Minibinder design against the ribonuclease VapC

A proline in a loop marks one edge of this site on the bacterial ribonuclease VapC. Beside it, helices present a hydrophobic patch bordered by acidic and basic side chains. The binder has 78 residues and meets this surface with two helices. Every structure and binding outcome here is computed rather than measured.

Target sequence: MVLVDTSIWIDFLQHPASQHADRLEDLIREHNRATVCGIILQEVLQGIRDRRSYTAAKERLTNLPYLDMNMQVYLEAASLYRSLRAQGITVPSADTSIAALAILNRIPLYTRDRHFGVIAELGGLVLYS

Starting binder: RELSKEQQEAEQRAYRMLWVAIRRLRKDIYRELEEALKKRGSTDPAEVEIVKDYANDAVDAAAVDAQEKFEEELRRRR

In the starting model, the binder's first helix lays W19 on the hydrophobic patch and R23 between the proline, target P16, and the target acids D22 and E25. The second helix faces target R52, A56 and R60. All mutations are in the binder, and each design is built on the best so far, the incumbent.

1. For Y30A, N56Q and E68W, the model expects binding to fall. The variant cannot be placed reliably, so only the old contacts offer clues. Y30 packs on target P16, N56 grazes it, and E68 forms a salt bridge with target R52. Removing both a ring from the proline and an acid from the arginine could explain the loss.

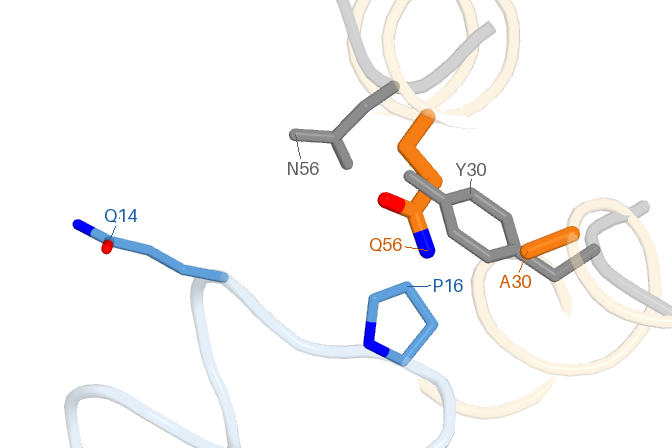
N56Q and Y30A near target Q14 and P16, overlaid on the earlier pose, with old side chains gray, new ones orange and target residues blue. In every panel, a dashed line is a polar contact in that particular model; the text follows the consensus of the predictions, so the two can differ.

2. The model predicts impaired binding for W19Q, V64E and E68D, again without a dependable pose. W19 covers target W9, F12, I28, R60, L61 and L64, a largely nonpolar surface that probably suits an amide poorly. V64E and E68D both alter contacts with target R52, so the cause is not isolated.

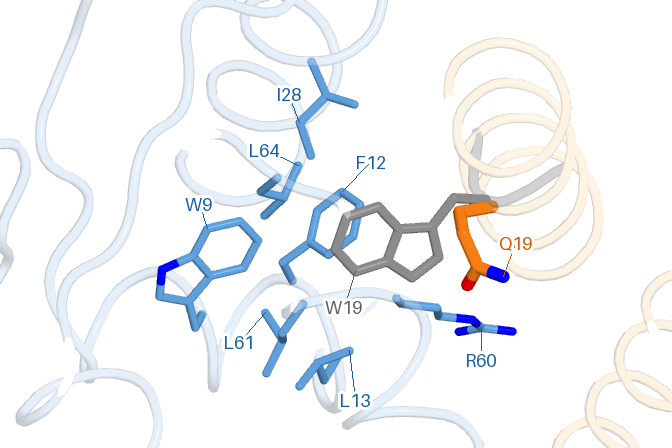
W19Q overlaid on the earlier pose, among target W9, F12, I28, R60, L61 and L64.

3. By the model's reckoning, the R16D, R24V, E68L variant binds more weakly than the incumbent. Its placement is uncertain, but it gives up the salt bridges from R24 to target E25 and from E68 to target R52. Aspartate is also probably too short to copy the packing of R16 on target I28 and N32.

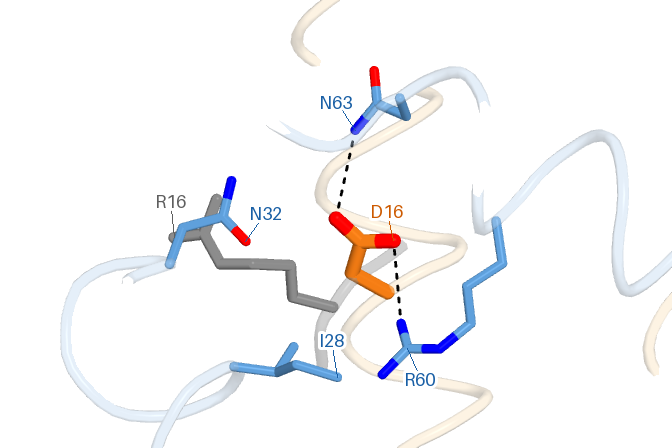
R16D with target I28, N32, R60 and N63.

4. With R23L, K27R and V64L, predicted binding drops, and no clear pose emerges. R23 pairs with target D22 and E25 and hydrogen-bonds to the backbone of target P16, none of which a leucine side chain can do. That seems the likeliest cost, since K27R keeps its charge near target D22 and V64L stays nonpolar.

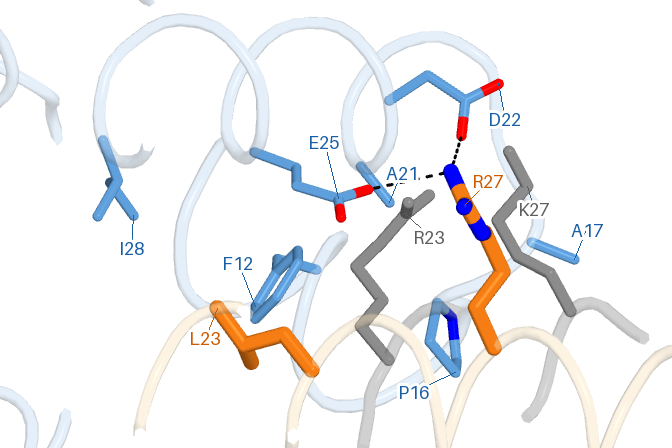
R23L and K27R with target F12, P16, A17, A21, D22 and E25.

5. Y30V, A63E and V64F come out with impaired binding in the model. V64 rests on target R52, A63 just reaches target R60, and Y30 lies on target P16. Phenylalanine may be too bulky at 64, but without a trustworthy pose that remains a guess.

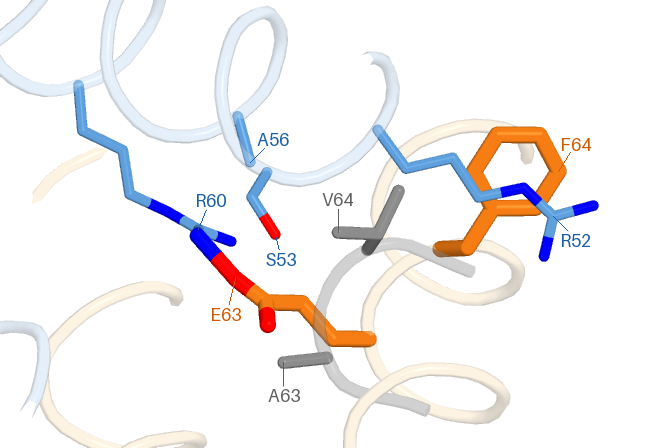
V64F and A63E with target R52, S53, A56 and R60.

6. The Y15H, R16E, R26M variant is predicted to be a weaker binder than the incumbent. The original side chains pack on target N63, on target I28 and N32, and on target P16, respectively. The mutations strip positive charge from the first helix, but the variant has no settled position and these contacts do not explain the result.

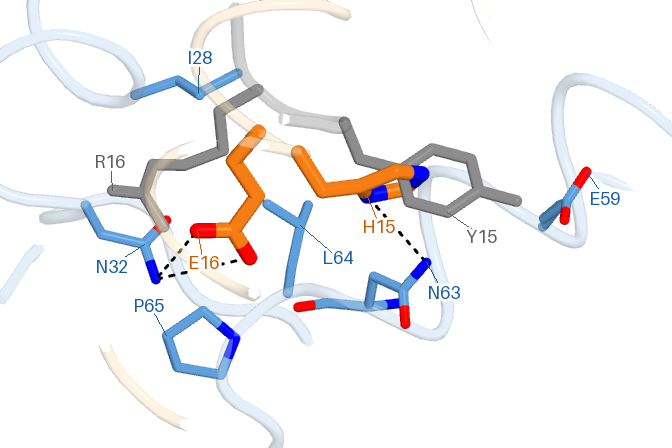
R16E and Y15H with target I28, N32, E59, N63 and L64.

7. For R23K, V64I and Q67T, binding is expected to decline, and the pose is unresolved. Lysine keeps the charge facing target D22 and E25, while isoleucine adds bulk against target R52. Q67 hydrogen-bonds to target R60 and the backbone of target A56, a span that threonine may be too short to cover.

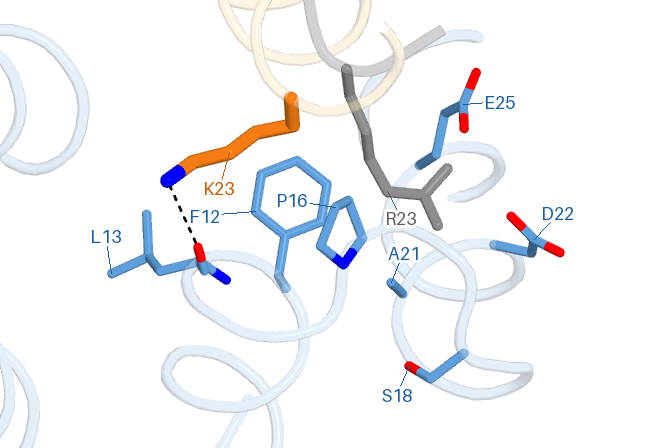
R23K with target F12, P16, A21, D22 and E25.

8. The prediction for R16A, R23W and Q67H is poorer binding, with no credible placement. Tryptophan puts a large neutral ring where a cation meets target D22 and E25, a plausible mismatch. Alanine also removes most of the side chain lying on target I28, and histidine changes the hydrogen-bonding geometry at 67.

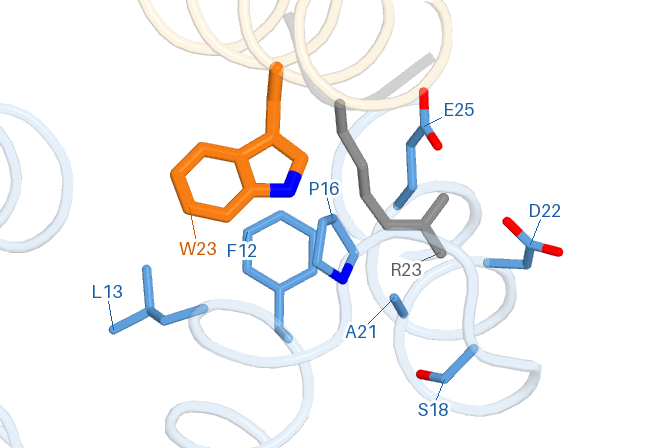
R23W with target F12, P16, A21, D22 and E25.

9. As modelled, the R24N, R26I variant is weaker than the incumbent and cannot be positioned with confidence. R24 sits near the like-charged target R29 but also pairs with target E25, while R26 packs on target P16. Any relief of repulsion apparently fails to offset what these long, basic side chains provide.

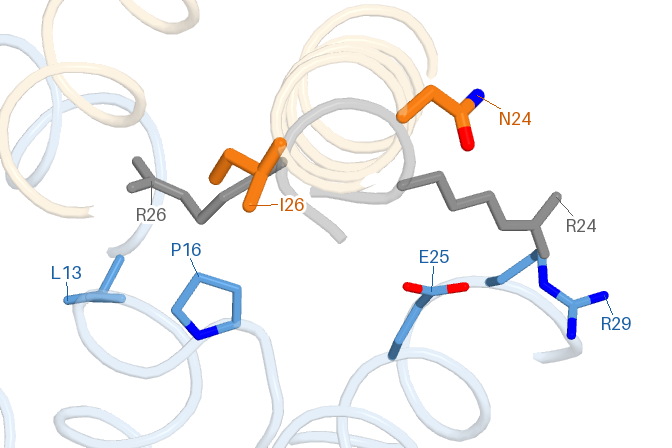
R26I and R24N overlaid on the earlier pose, with target L13, P16, E25 and R29.

10. For E11K, R23K and V64T, the model expects binding to rise, and this design becomes the incumbent. K23 keeps the arginine's salt bridges and backbone hydrogen bond, and now also packs on target P16 and E25. T64 touches target A56 as well as R52, and K11 brushes target N63, where the glutamate had no steady contact. Nearby, binder Y15 gains target E59 and R60, and binder K27 gains target A17, although W19 loses target L64. R23K also appears in design 7, so the accompanying mutations evidently matter.

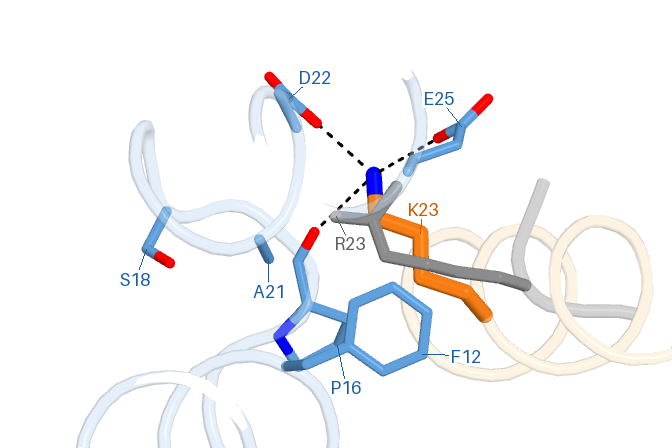
R23K with target F12, P16, S18, A21, D22 and E25.

11. W19Y, V20R and K23Y give severely impaired binding in the model, and no reliable pose. Tyrosine at 23 forfeits the salt bridges to target D22 and E25, and at 19 it brings a hydroxyl to the hydrophobic patch. V20 packs on target E25 and R29, so an arginine there may be crowded or repelled by R29.

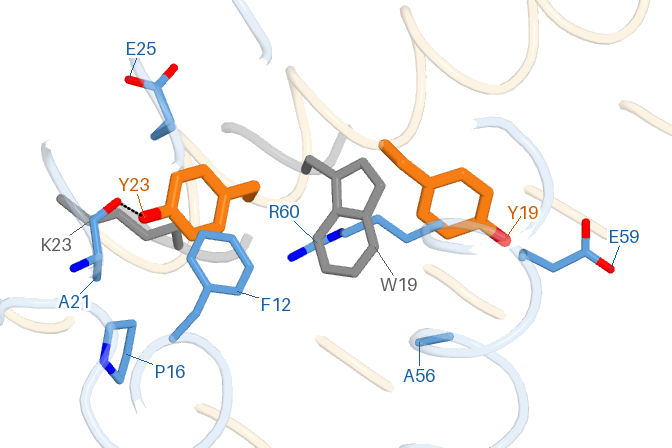
K23Y and W19Y with target F12, P16, A21, E25, E59 and R60.

12. By the model's estimate, the K11R, R16K, D60K variant is far weaker than the incumbent, with its placement in doubt. K11 and D60 only skim target N63 and S53, respectively, and R16K conserves the charge beside target I28 and N32. The old contacts do not account for so large a drop.

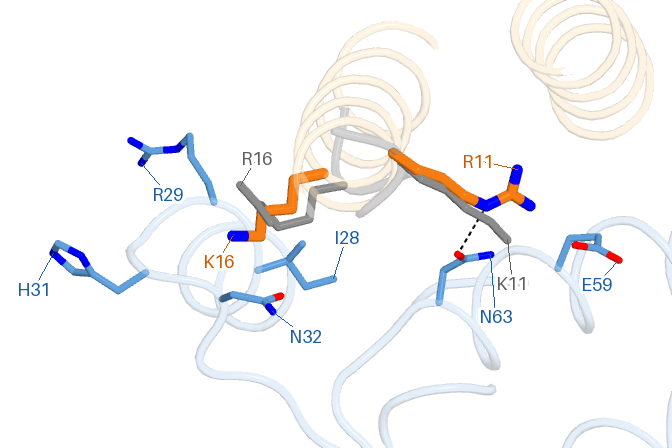
R16K and K11R with target I28, R29, N32, E59 and N63.

13. With R26K and Y30E, predicted binding rises, and both are carried forward. K26 still packs on target P16 and adds a hydrogen bond to the backbone of target L13, which may explain the gain. E30 also touches the proline, so an aromatic ring appears unnecessary there.

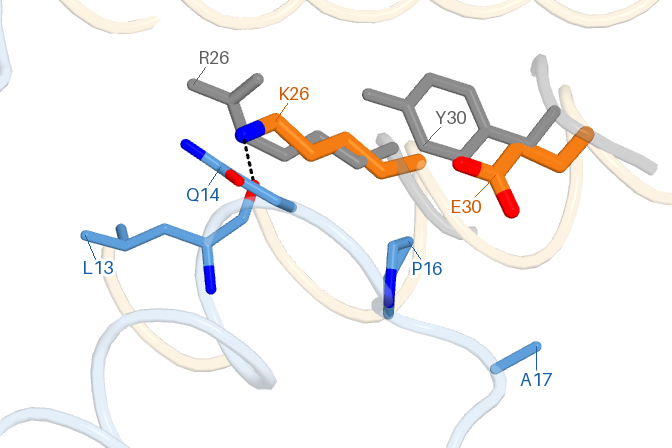
Y30E and R26K with target L13, Q14, P16 and A17.

14. The model predicts greatly improved binding for Y15M, W19L and N56F, making this the new incumbent. M15 keeps the tyrosine's contacts with target E59, R60 and N63. L19 packs on target F12, R60 and L64, giving up target W9, I28 and L61, while binder V20 shifts from target R29 to I28. F56 packs on target P16, where the asparagine only grazed target Q14. Binder K11 gains a salt bridge to target E59 and binder Q12 reaches target N63, though K26 loses its hydrogen bond and E30 leaves the proline. Smaller side chains at 15 and 19 may let the helix seat better, and an aromatic ring suits proline, but the contributions cannot be separated.

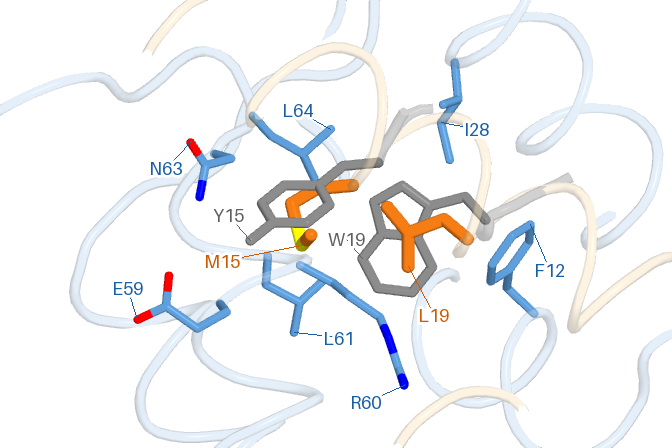
W19L and Y15M with target F12, I28, E59, R60, L61, N63 and L64.

15. The I22T, V51Q, Q67T variant is computed to bind more weakly than the incumbent. T22 loses the isoleucine's packing on target R60, and position 51 makes no steady contact either way. T67 still hydrogen-bonds to target R60 but loses its packing there and its hold on target A56. The second helix seems to shift: binder T64 and D65 leave target R52, while binder D57 gains a hydrogen bond to target S53 but approaches the like-charged target D50.

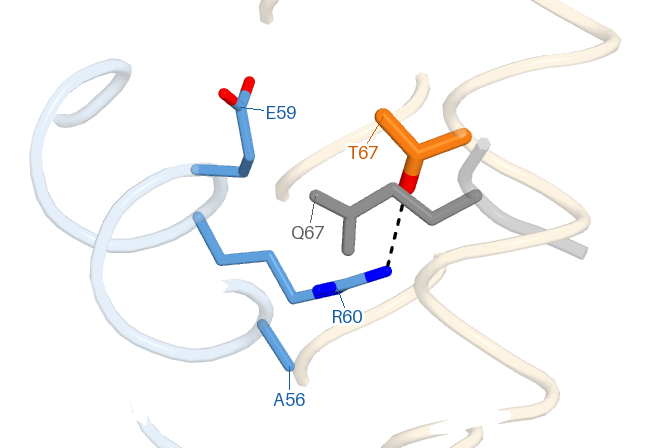
Q67T with target A56, E59 and R60.

16. For D28E and Q67T, the model expects a fall in binding. Position 28 has no steady target contact before or after, which points to Q67T without proving it responsible. T67 again keeps only the hydrogen bond to target R60, T64 leaves target R52 and A56, and D57 nears target D50. Binder L19 gains target I28, but M15 loses target E59. Glutamine's reach probably helps hold the second helix in place.

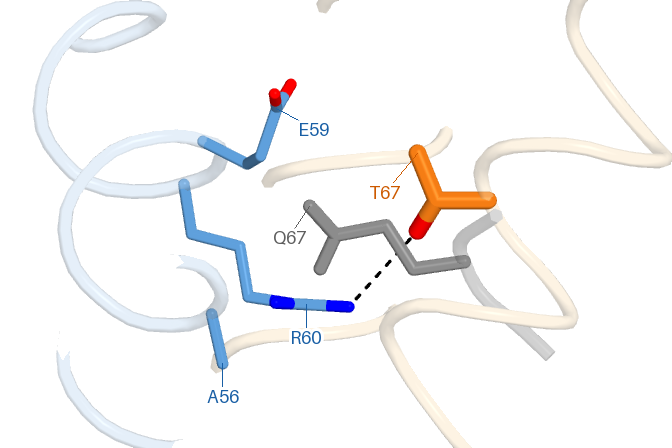
Q67T beside target A56, E59 and R60.

The best is design 14, which carries E11K, Y15M, W19L, R23K, R26K, Y30E, N56F and V64T. It has a confidently modelled interface and is predicted to bind far better than the starting design.

Final binder: RELSKEQQEAKQRAMRMLLVAIKRLKKDIERELEEALKKRGSTDPAEVEIVKDYAFDAVDAAATDAQEKFEEELRRRR

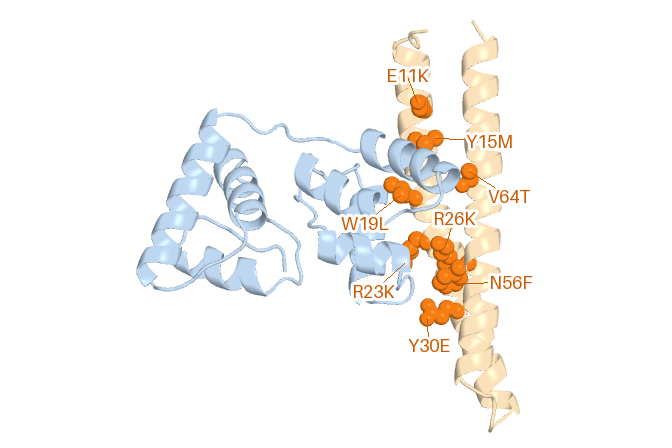
The final complex, with the target pale blue, the binder pale orange and side chains that differ from the start as orange spheres.

Since the mutations come in groups, the preferences at single positions are inferences. At the centre, the predictions favor modest nonpolar side chains: leucine at binder 19 against target F12, R60 and L64, flanked by M15, V20 and I22. Around target P16 they favor phenylalanine at 56 and lysine at 26. Target D22 and E25 call for long cations at binder 23, 24 and 27, with K23 also bonding to the proline's backbone. Binder K11 pairs with target E59, and R16 is best left on target I28 and N32.

On the second helix, the predictions favor a small threonine at 64, acids at 65 and 68 facing target R52, and glutamine at 67 spanning target A56 and R60. They argue against neutral residues at 23 or 24, glutamine or tyrosine at 19, larger side chains at 64, replacing E68, and shortening 67.